Biochemist: The target is a bacterial Zn-dependent hydrolase, or possibly one domain of it, and the binder is a 91-residue miniprotein.

Target sequence: MDITSRDNQIVITSDKKEIIFSNPTSIVLDGMIIDFHGEYEKSGFMTTFHEVEGKPLFSLRVEGKNIAYIPTDVLEITENVVDFLGNIDILIIPGNKNSTKIFENLEARMVVPYGEETPLFLSSLGQNIEMVDKYKTKETDFEGEATVFVRVGN

Starting binder: DEDEYFEVIFIRPRDEDFVFVFYIYIYETDEGVKIYISVEIYDGDGELIDEFEVEVLDDYEDEDEVYEEIREIVKDILEEKLEELRRRRRR

Predicted starting complex, target first:
């Protein structure tokens, strides 16, 4: 799958279908806005949007990978959150000092921080990652012990 | 697109034991864009408990307006039918 940024929003493209992580309470799944809670299956992709611990959380399944979209930098990682997100292949979160605590309390194979404070997030985790305009995922990104950090932008 | 477009969407509203299945058809016609949605509602045992259709024809400016209309139709159906189903349970 391809990871890009459009208008400061993360975009995942899979099989020519776009998923736009557009704001804290909605995503655009292949042209359809998902903005109320429930479980959705569209075009072979699965999406669950719930409020967990008082925060909006999205769990997706795309190309056999589990994607967690956590559009908040303040979240207590409880058993309810872990149960909702499951195993995380790709974690999409705001990149800042507060969200480093979210990352540190979750296991994710790949992390895609977004927002103006992404450099602070990365440096706080000892990462010196160049910004690219597109990242094409590889199966080896999900097979190692080390977390893969991805920084996309215009 | 120039051809008929078809999509299937499954929705399970939070804290409910119902599944909504939306069969969405989009046609370009001489009079505008036609949106036809067939709705099926299943209970927690998988039994079909309701089925109906909605049809809208309008001269939408672009594809985004069409998807926005579909979203509003789906949302309105979910809200109305969930309220109806809760009333049945209170009887």
């Amino acid at each position: 799958m391809d990871i890009t940024s459009r208008d400061n929003q993360i975009v995942i493209t899979s099989d020519k279908k776009e998923i736009i992580f557009s704001n804290p309470t909605s995503i655009v799944l292949d042209g359809m806005i998902i903005d109320f809670h429930g479980e959705y299956e569209k075009s072979g992709f699965m999406t669950t949007f719930h409020e967990v611990e008082g925060k909006p959380l999205f769990s997706l399944r795309v190309e056999g990978k589990n994607i967690a979209y956590i559009p908040t930098d303040v979240l207590e990682i409880t058993e309810n959150v872990v149960d909702f997100l499951g195993n995380i292949d790709i974690l999409i979160i705001p990149g800042n000092k507060n969200s480093t605590k979210i990352f540190e309390n979750l296991e994710a194979r790949m992390v895609v921080p977004y927002g103006e404070e992404t450099p602070l997030f990365l440096s706080s985790l000892g990462q010196n990652i160049e910004m690219v305009d597109k990242y094409k995922t590889k199966e080896t990104d999900f097979e190692g012990e080390a977390t893969v950090f991805v920084r996309v932008g215009n | 697109d120039e051809d008929e477009y078809f999509e299937v969407i499954f929705i399970r509203p939070r804290d409910e034991d119902f599944v909504f299945v939306f069969y969405i058809y989009i046609y370009e016609t001489d009079e505008g864009v036609k949106i036809y949605i067939s709705v099926e509602i299943y209970d927690g045992d998988g039994e079909l408990i309701d089925e109906f259709e909605v049809e809208v024809l309008d001269d939408y400016e672009d594809e985004d307006e069409v998807y926005e209309e579909i979203r509003e139709i789906v949302k309105d159906i979910l809200e109305e039918k969930l309220e109806e189903l809760r009333r049945r349970r209170r009887r």

What does the site look like?

Structural biologist: It takes in the target's strand residues M32, I33 and G38 through K42, with D30, G31, D35, F36, H37 and S43 in the adjoining loops. All the structures and binding effects here are computed rather than measured, and they may be mistaken.

Biochemist: The first mutant is E68D, in the binder's first helix. The starting design has no reliable docking pose, so E68 has no known partner. What's the verdict?

Structural biologist: Neutral, with predicted binding about unchanged. Shortening the acidic side chain leaves the binder without a defined pose, and the starting design remains the running best.

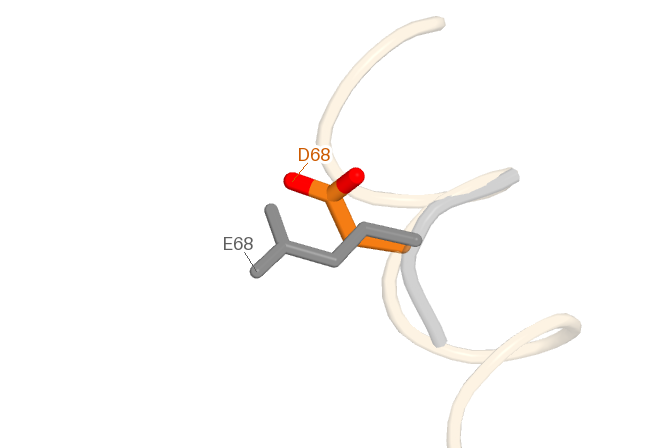
E68D is shown with the old binder overlaid on the new pose and no target residue near enough to draw; in these close-ups the old side chain is gray, the new one orange and target residues blue. Throughout, dashed lines are the polar contacts of just the one model drawn; some don't hold up in repeat predictions, and the text doesn't count them.

Biochemist: Y60F changes a binder loop residue, also without a known partner. Does it bind more tightly than the running best?

Structural biologist: No, about as tightly, by prediction. Removing the hydroxyl doesn't settle the binder into place, so Y60 stays.

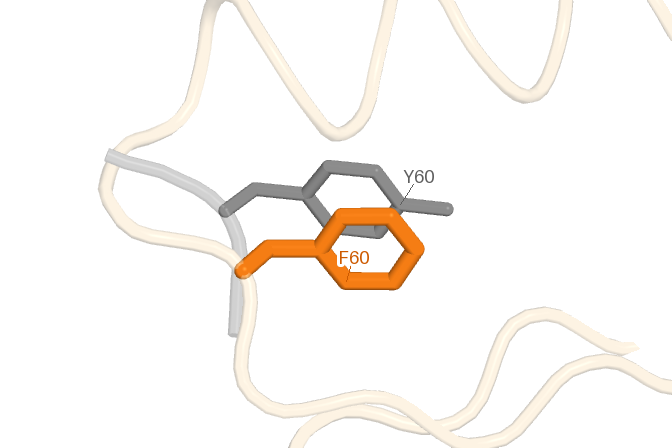
Y60F is shown, with no target residue close enough to draw.

Biochemist: R14K is in the binder's first strand, where R14 has no assignable contacts. Would it be considered an affinity-maturing change?

Structural biologist: Yes, predicted affinity improves, and this becomes the running best. The binder now docks, with K14 resting against the target's H37 and H50. Both residues are positive, so shape may be the difference: lysine might fit beside those histidines more easily than arginine's broad guanidinium group.

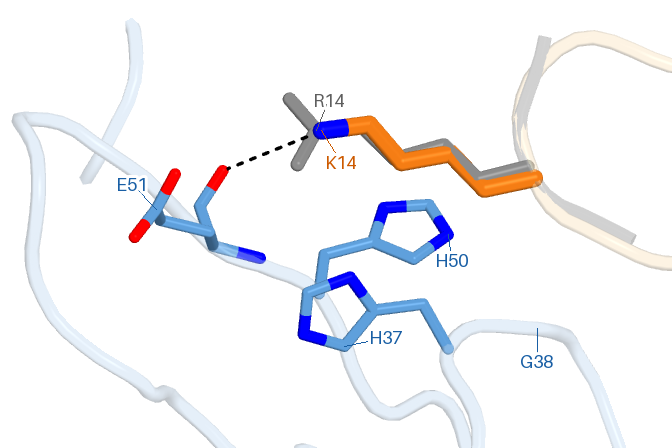
R14K is shown with the target's H37, G38, H50 and E51.

Biochemist: In that pose, the binder's strand residue I11 lies against the target's Y40, while its helix residue R71 touches I33 and forms a salt bridge with D35. If I11S+R71Y were made, would binding suffer?

Structural biologist: Yes, predicted binding weakens, and the pose becomes uncertain. Serine offers little hydrophobic surface to Y40, and tyrosine has no positive charge for D35. Either could be responsible, and neither is kept.

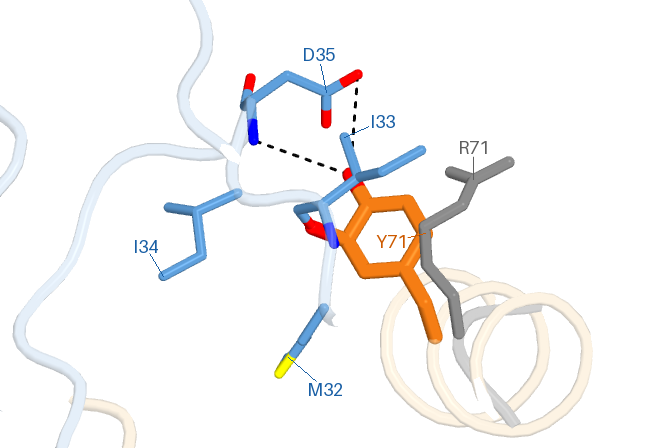
R71Y is shown with the target's M32, I33, I34 and D35.

Biochemist: What's the verdict on D3E+I9V+K14P? The binder's D3 is in a loop with no lasting contact, I9 sits against the target's M32 and K42, and K14 against H37 and H50.

Structural biologist: Neutral in the prediction, so the running best stands. E3 stays free, and V9 keeps the same partners, suggesting that a smaller branched hydrophobe can serve there. P14 retains H37 but loses H50, while the binder's K75 comes to rest on the target's F36. Gains and losses may cancel.

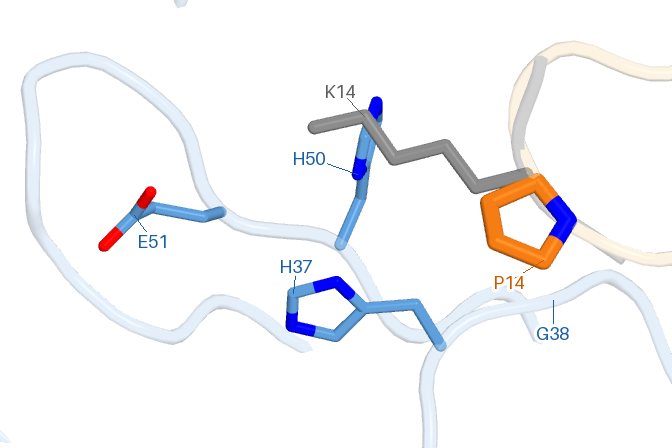
K14P is shown with the target's H37, G38, H50 and E51.

Biochemist: The binder's D64, in the first helix, makes no persistent contact with the target. Does D64I bind more tightly than the running best?

Structural biologist: No, modelled binding is about equal. I64 finds no partner either, and added hydrophobic surface presumably earns nothing unless it is buried. D64 stays.

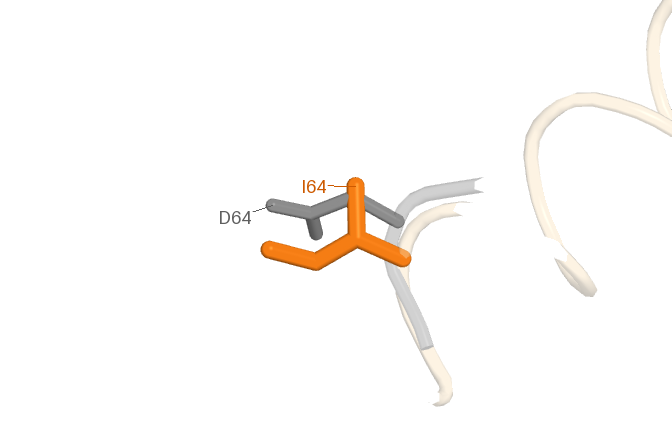
D64I is shown, with no target residue within drawing range.

Biochemist: Take F10K+D17G+E68D. The binder's F10 leans on the target's E41, and their backbones are hydrogen bonded. D17, in a loop, has no stable contact, and E68 only grazes I33. Does this mature affinity?

Structural biologist: Yes, computed affinity rises, and all three substitutions enter the running best. K10 keeps the backbone bond but loses the packing, while G17 and D68 hold no lasting contacts. Lysine may suit the acidic E41, though no salt bridge appears. The contacts don't explain the gain, and no single substitution can claim it.

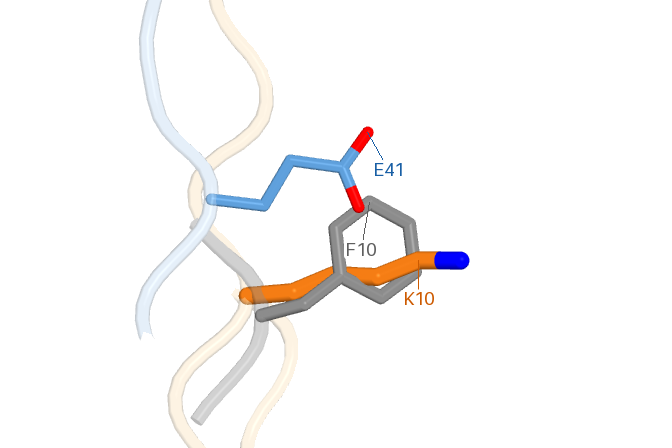
F10K is shown with the target's E41.

Biochemist: E7D+K10R+K14N falls entirely in the binder's first strand. E7 packs and forms a salt bridge with the target's K42, hydrogen bonds to S43, and sits near the like-charged D30. K10 pairs with E41 through the backbone, as K14 does with H37 while also touching H37 and H50. Would binding suffer?

Structural biologist: Yes, it is predicted to weaken, so the mutant is dropped. Yet D7 keeps the old contacts and adds a bond to the S43 backbone, and R10 gains a salt bridge with E41. N14 still touches H37 and hydrogen bonds to H50, but loses the backbone pairing and the H50 packing. Those losses might outweigh the gains, though the contacts don't settle it. Extra polar bonds are no guarantee of improvement.

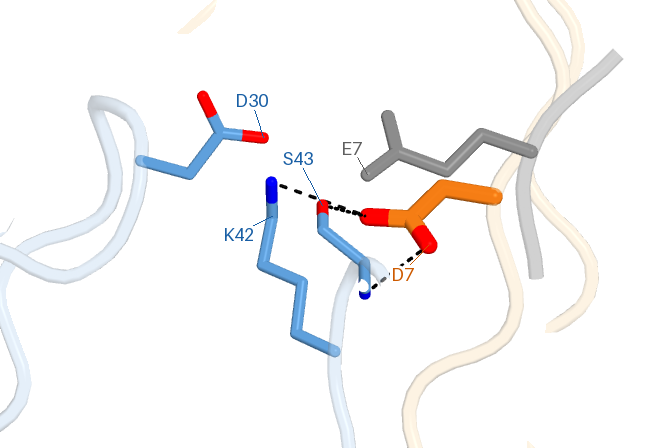
E7D is shown with the target's D30, K42 and S43.

Biochemist: What's the verdict on K10R+I11T? The binder's K10 has its backbone bond to E41, and I11 now nestles against both F36 and Y40 of the target.

Structural biologist: Strongly unfavourable, with much weaker predicted binding and no dependable pose. It isn't kept. R10 was compatible with docking in the previous mutant, so suspicion falls on T11, which puts a hydroxyl into an aromatic patch. That fits the I11S mutant, though neither changes position 11 alone.

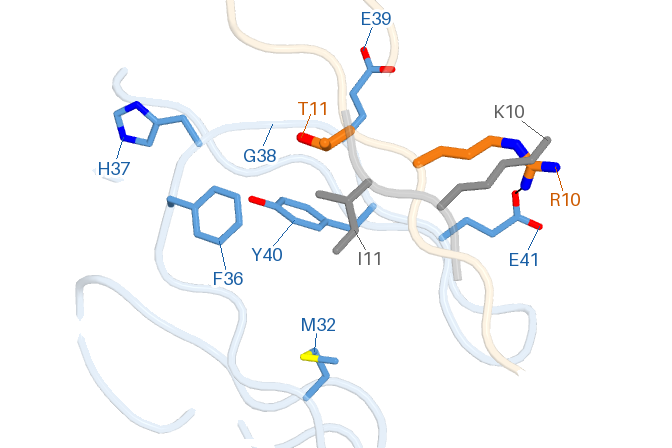
I11T+K10R is shown with the target's M32, F36, H37, G38, E39, Y40 and E41.

Biochemist: The binder's E7 engages K42 and S43 near D30, its strand residue P13 brushes H37 and G38, and R71 lies on I33. Does E7R+P13S+R71K bind more tightly than the running best?

Structural biologist: No, far less tightly in the model, and with no trustworthy pose, so it is discarded. Arginine at 7 might suit the target's D30, but it would replace the attraction to K42 with repulsion. Lysine at 71 may also cover I33 less well. Neither effect can be separated from that of P13S.

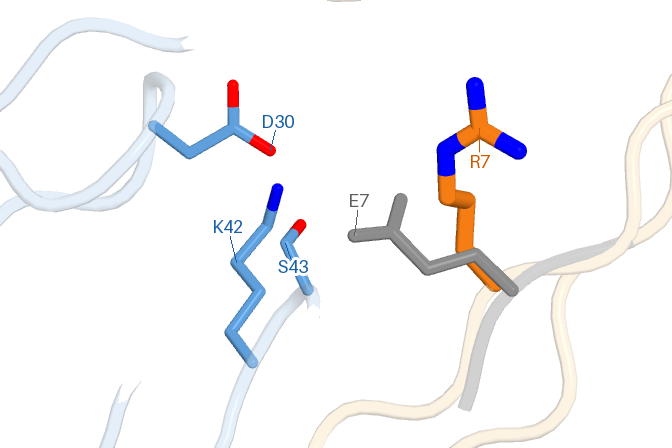
E7R is shown overlaid on the earlier design's pose, with the target's D30, K42 and S43.

Biochemist: Would E7A+K14G+R71Y be affinity-maturing? It replaces the binder's partners for K42 and S43, for H37 and H50, and for I33.

Structural biologist: No, it erodes predicted affinity and leaves the docking unresolved. The running best stands. Alanine can't form the salt bridge, while glycine has no side chain to pack and may loosen the strand. R71Y has now appeared in two weaker mutants, but never alone.

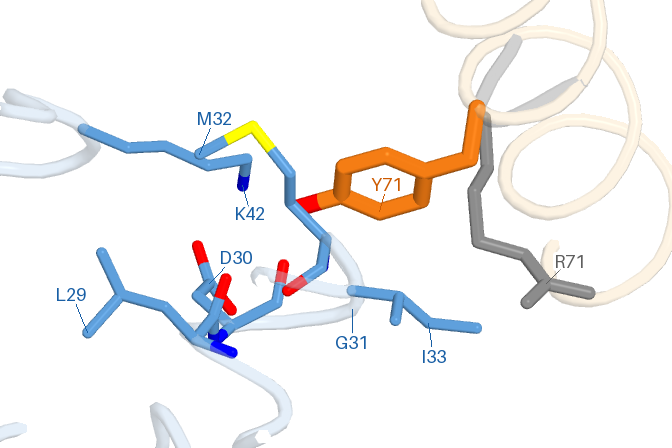
R71Y is shown overlaid on the earlier design's pose, with the target's L29, D30, G31, M32, I33 and K42.

Biochemist: If K10Y+K14M+R71K were made, would binding suffer? The binder's K10 and K14 pair with the backbones of E41 and H37, K14 also touches H37 and H50, and R71 rests on I33.

Structural biologist: Yes, predicted binding falls sharply, no clear pose remains, and the mutant is set aside. The new residues could still make backbone bonds, so the side chains are the likelier cause. Losing two positive charges may hurt an already acidic binder facing an acidic site, and R71 is again replaced.

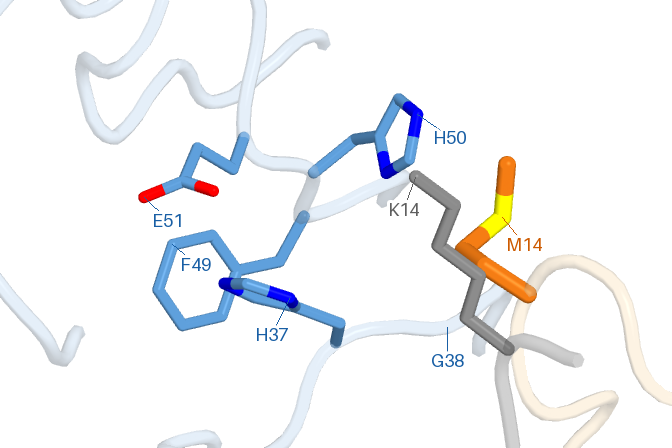
K14M is shown with the target's H37, G38, F49, H50 and E51.

Biochemist: V8E+D15E is in the binder's first strand. V8 only skims the target's E41 and K42, and D15 has no regular partner. What's the verdict?

Structural biologist: Very favourable: predicted binding improves greatly, making this the running best. Neither new glutamate holds a steady contact in this model. Instead, the binder's helix residue Y67 settles on the target's G31 and M32 and hydrogen bonds to K42. Meanwhile E7 loses its bond to S43, and K14 its backbone pairing and packing with H37. The binder may be reseating to engage its helix better, but how either substitution would cause that is unclear.

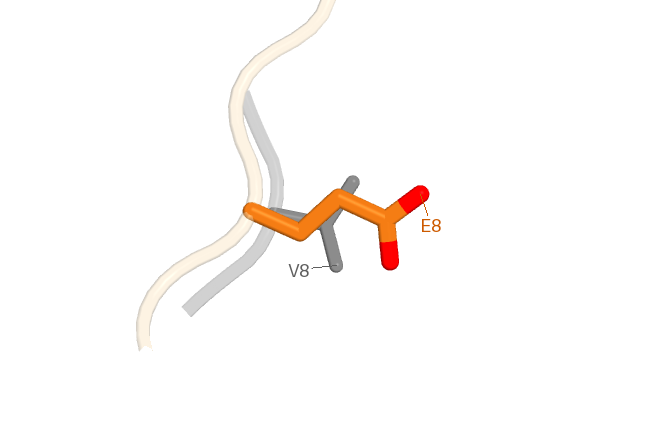
V8E is shown, with no target residue near enough to draw.

Biochemist: The binder's P13 now lightly touches the target's F36, H37 and G38. Does P13T bind more tightly than the running best?

Structural biologist: Yes, more tightly by prediction, and it is carried forward. T13 hydrogen bonds to the H37 backbone, although I11 loses contact with F36. Threonine probably helps because it favours strands and can donate hydrogen bonds, which proline cannot. Serine can donate them too, but it is a poorer strand former and came with two other substitutions.

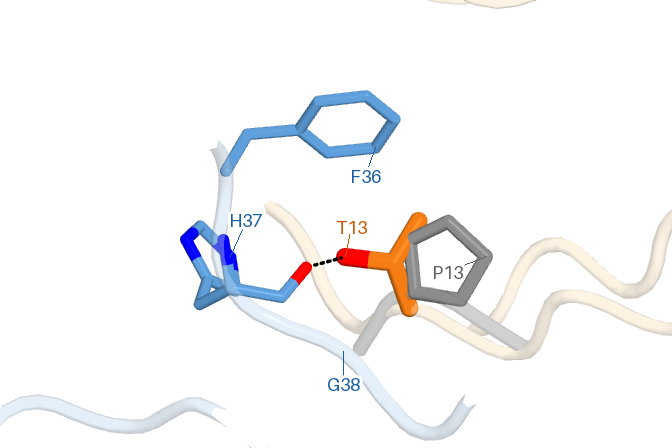
P13T is shown with the target's F36, H37 and G38.

Biochemist: Y27, in the binder's second strand, has no consistent target contact. Would Y27L mature affinity?

Structural biologist: No, predicted affinity stays flat. L27 doesn't engage the target either, which probably explains the indifference, and Y27 stays.

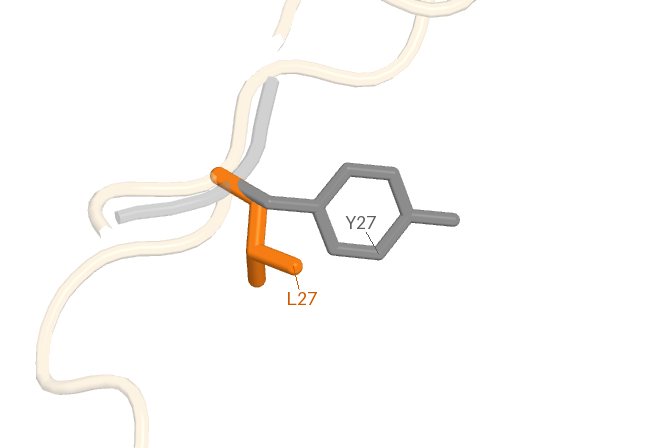
Y27L is shown, with no target residue close enough to draw.

Biochemist: Which design comes out best overall?

Structural biologist: The one carrying V8E+F10K+P13T+R14K+D15E+D17G+E68D. It has a well-defined modelled interface and is predicted to bind far better than the start.

Final binder: DEDEYFEEIKIRTKEEGFVFVFYIYIYETDEGVKIYISVEIYDGDGELIDEFEVEVLDDYEDEDEVYDEIREIVKDILEEKLEELRRRRRR

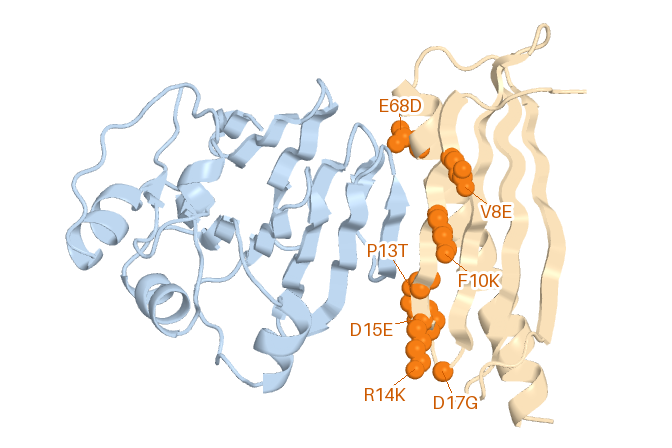
The whole final complex is shown with the target pale blue, the binder pale orange and the side chains that differ from the start as orange spheres.

Biochemist: So what does this target want from a binder?

Structural biologist: The predictions favour a strand running alongside the target's own, with the binder's K10 and R12 pairing backbones with E41 and E39. Between and beside them, hydrophobic I9 meets M32 and K42, and I11 meets Y40. Charges are matched by E7 with the target's K42 and R12 with E39. At the strand's end, T13, the K14 backbone and E15 hydrogen bond with H37, and threonine at 13 and lysine at 14 each have support from a single substitution.

The binder's helix supplies the rest. Aromatic Y67 covers G31, M32 and K42, R71 lies on I33, and both R71 and K75 form salt bridges with D35. V74, K75 and L78 surround F36.

The predictions argue against small polar residues at binder position 11, removing or reversing the charge at 7, and replacing R71, although each warning comes from combined substitutions. The lone changes at 27, 60 and 64 make little predicted difference.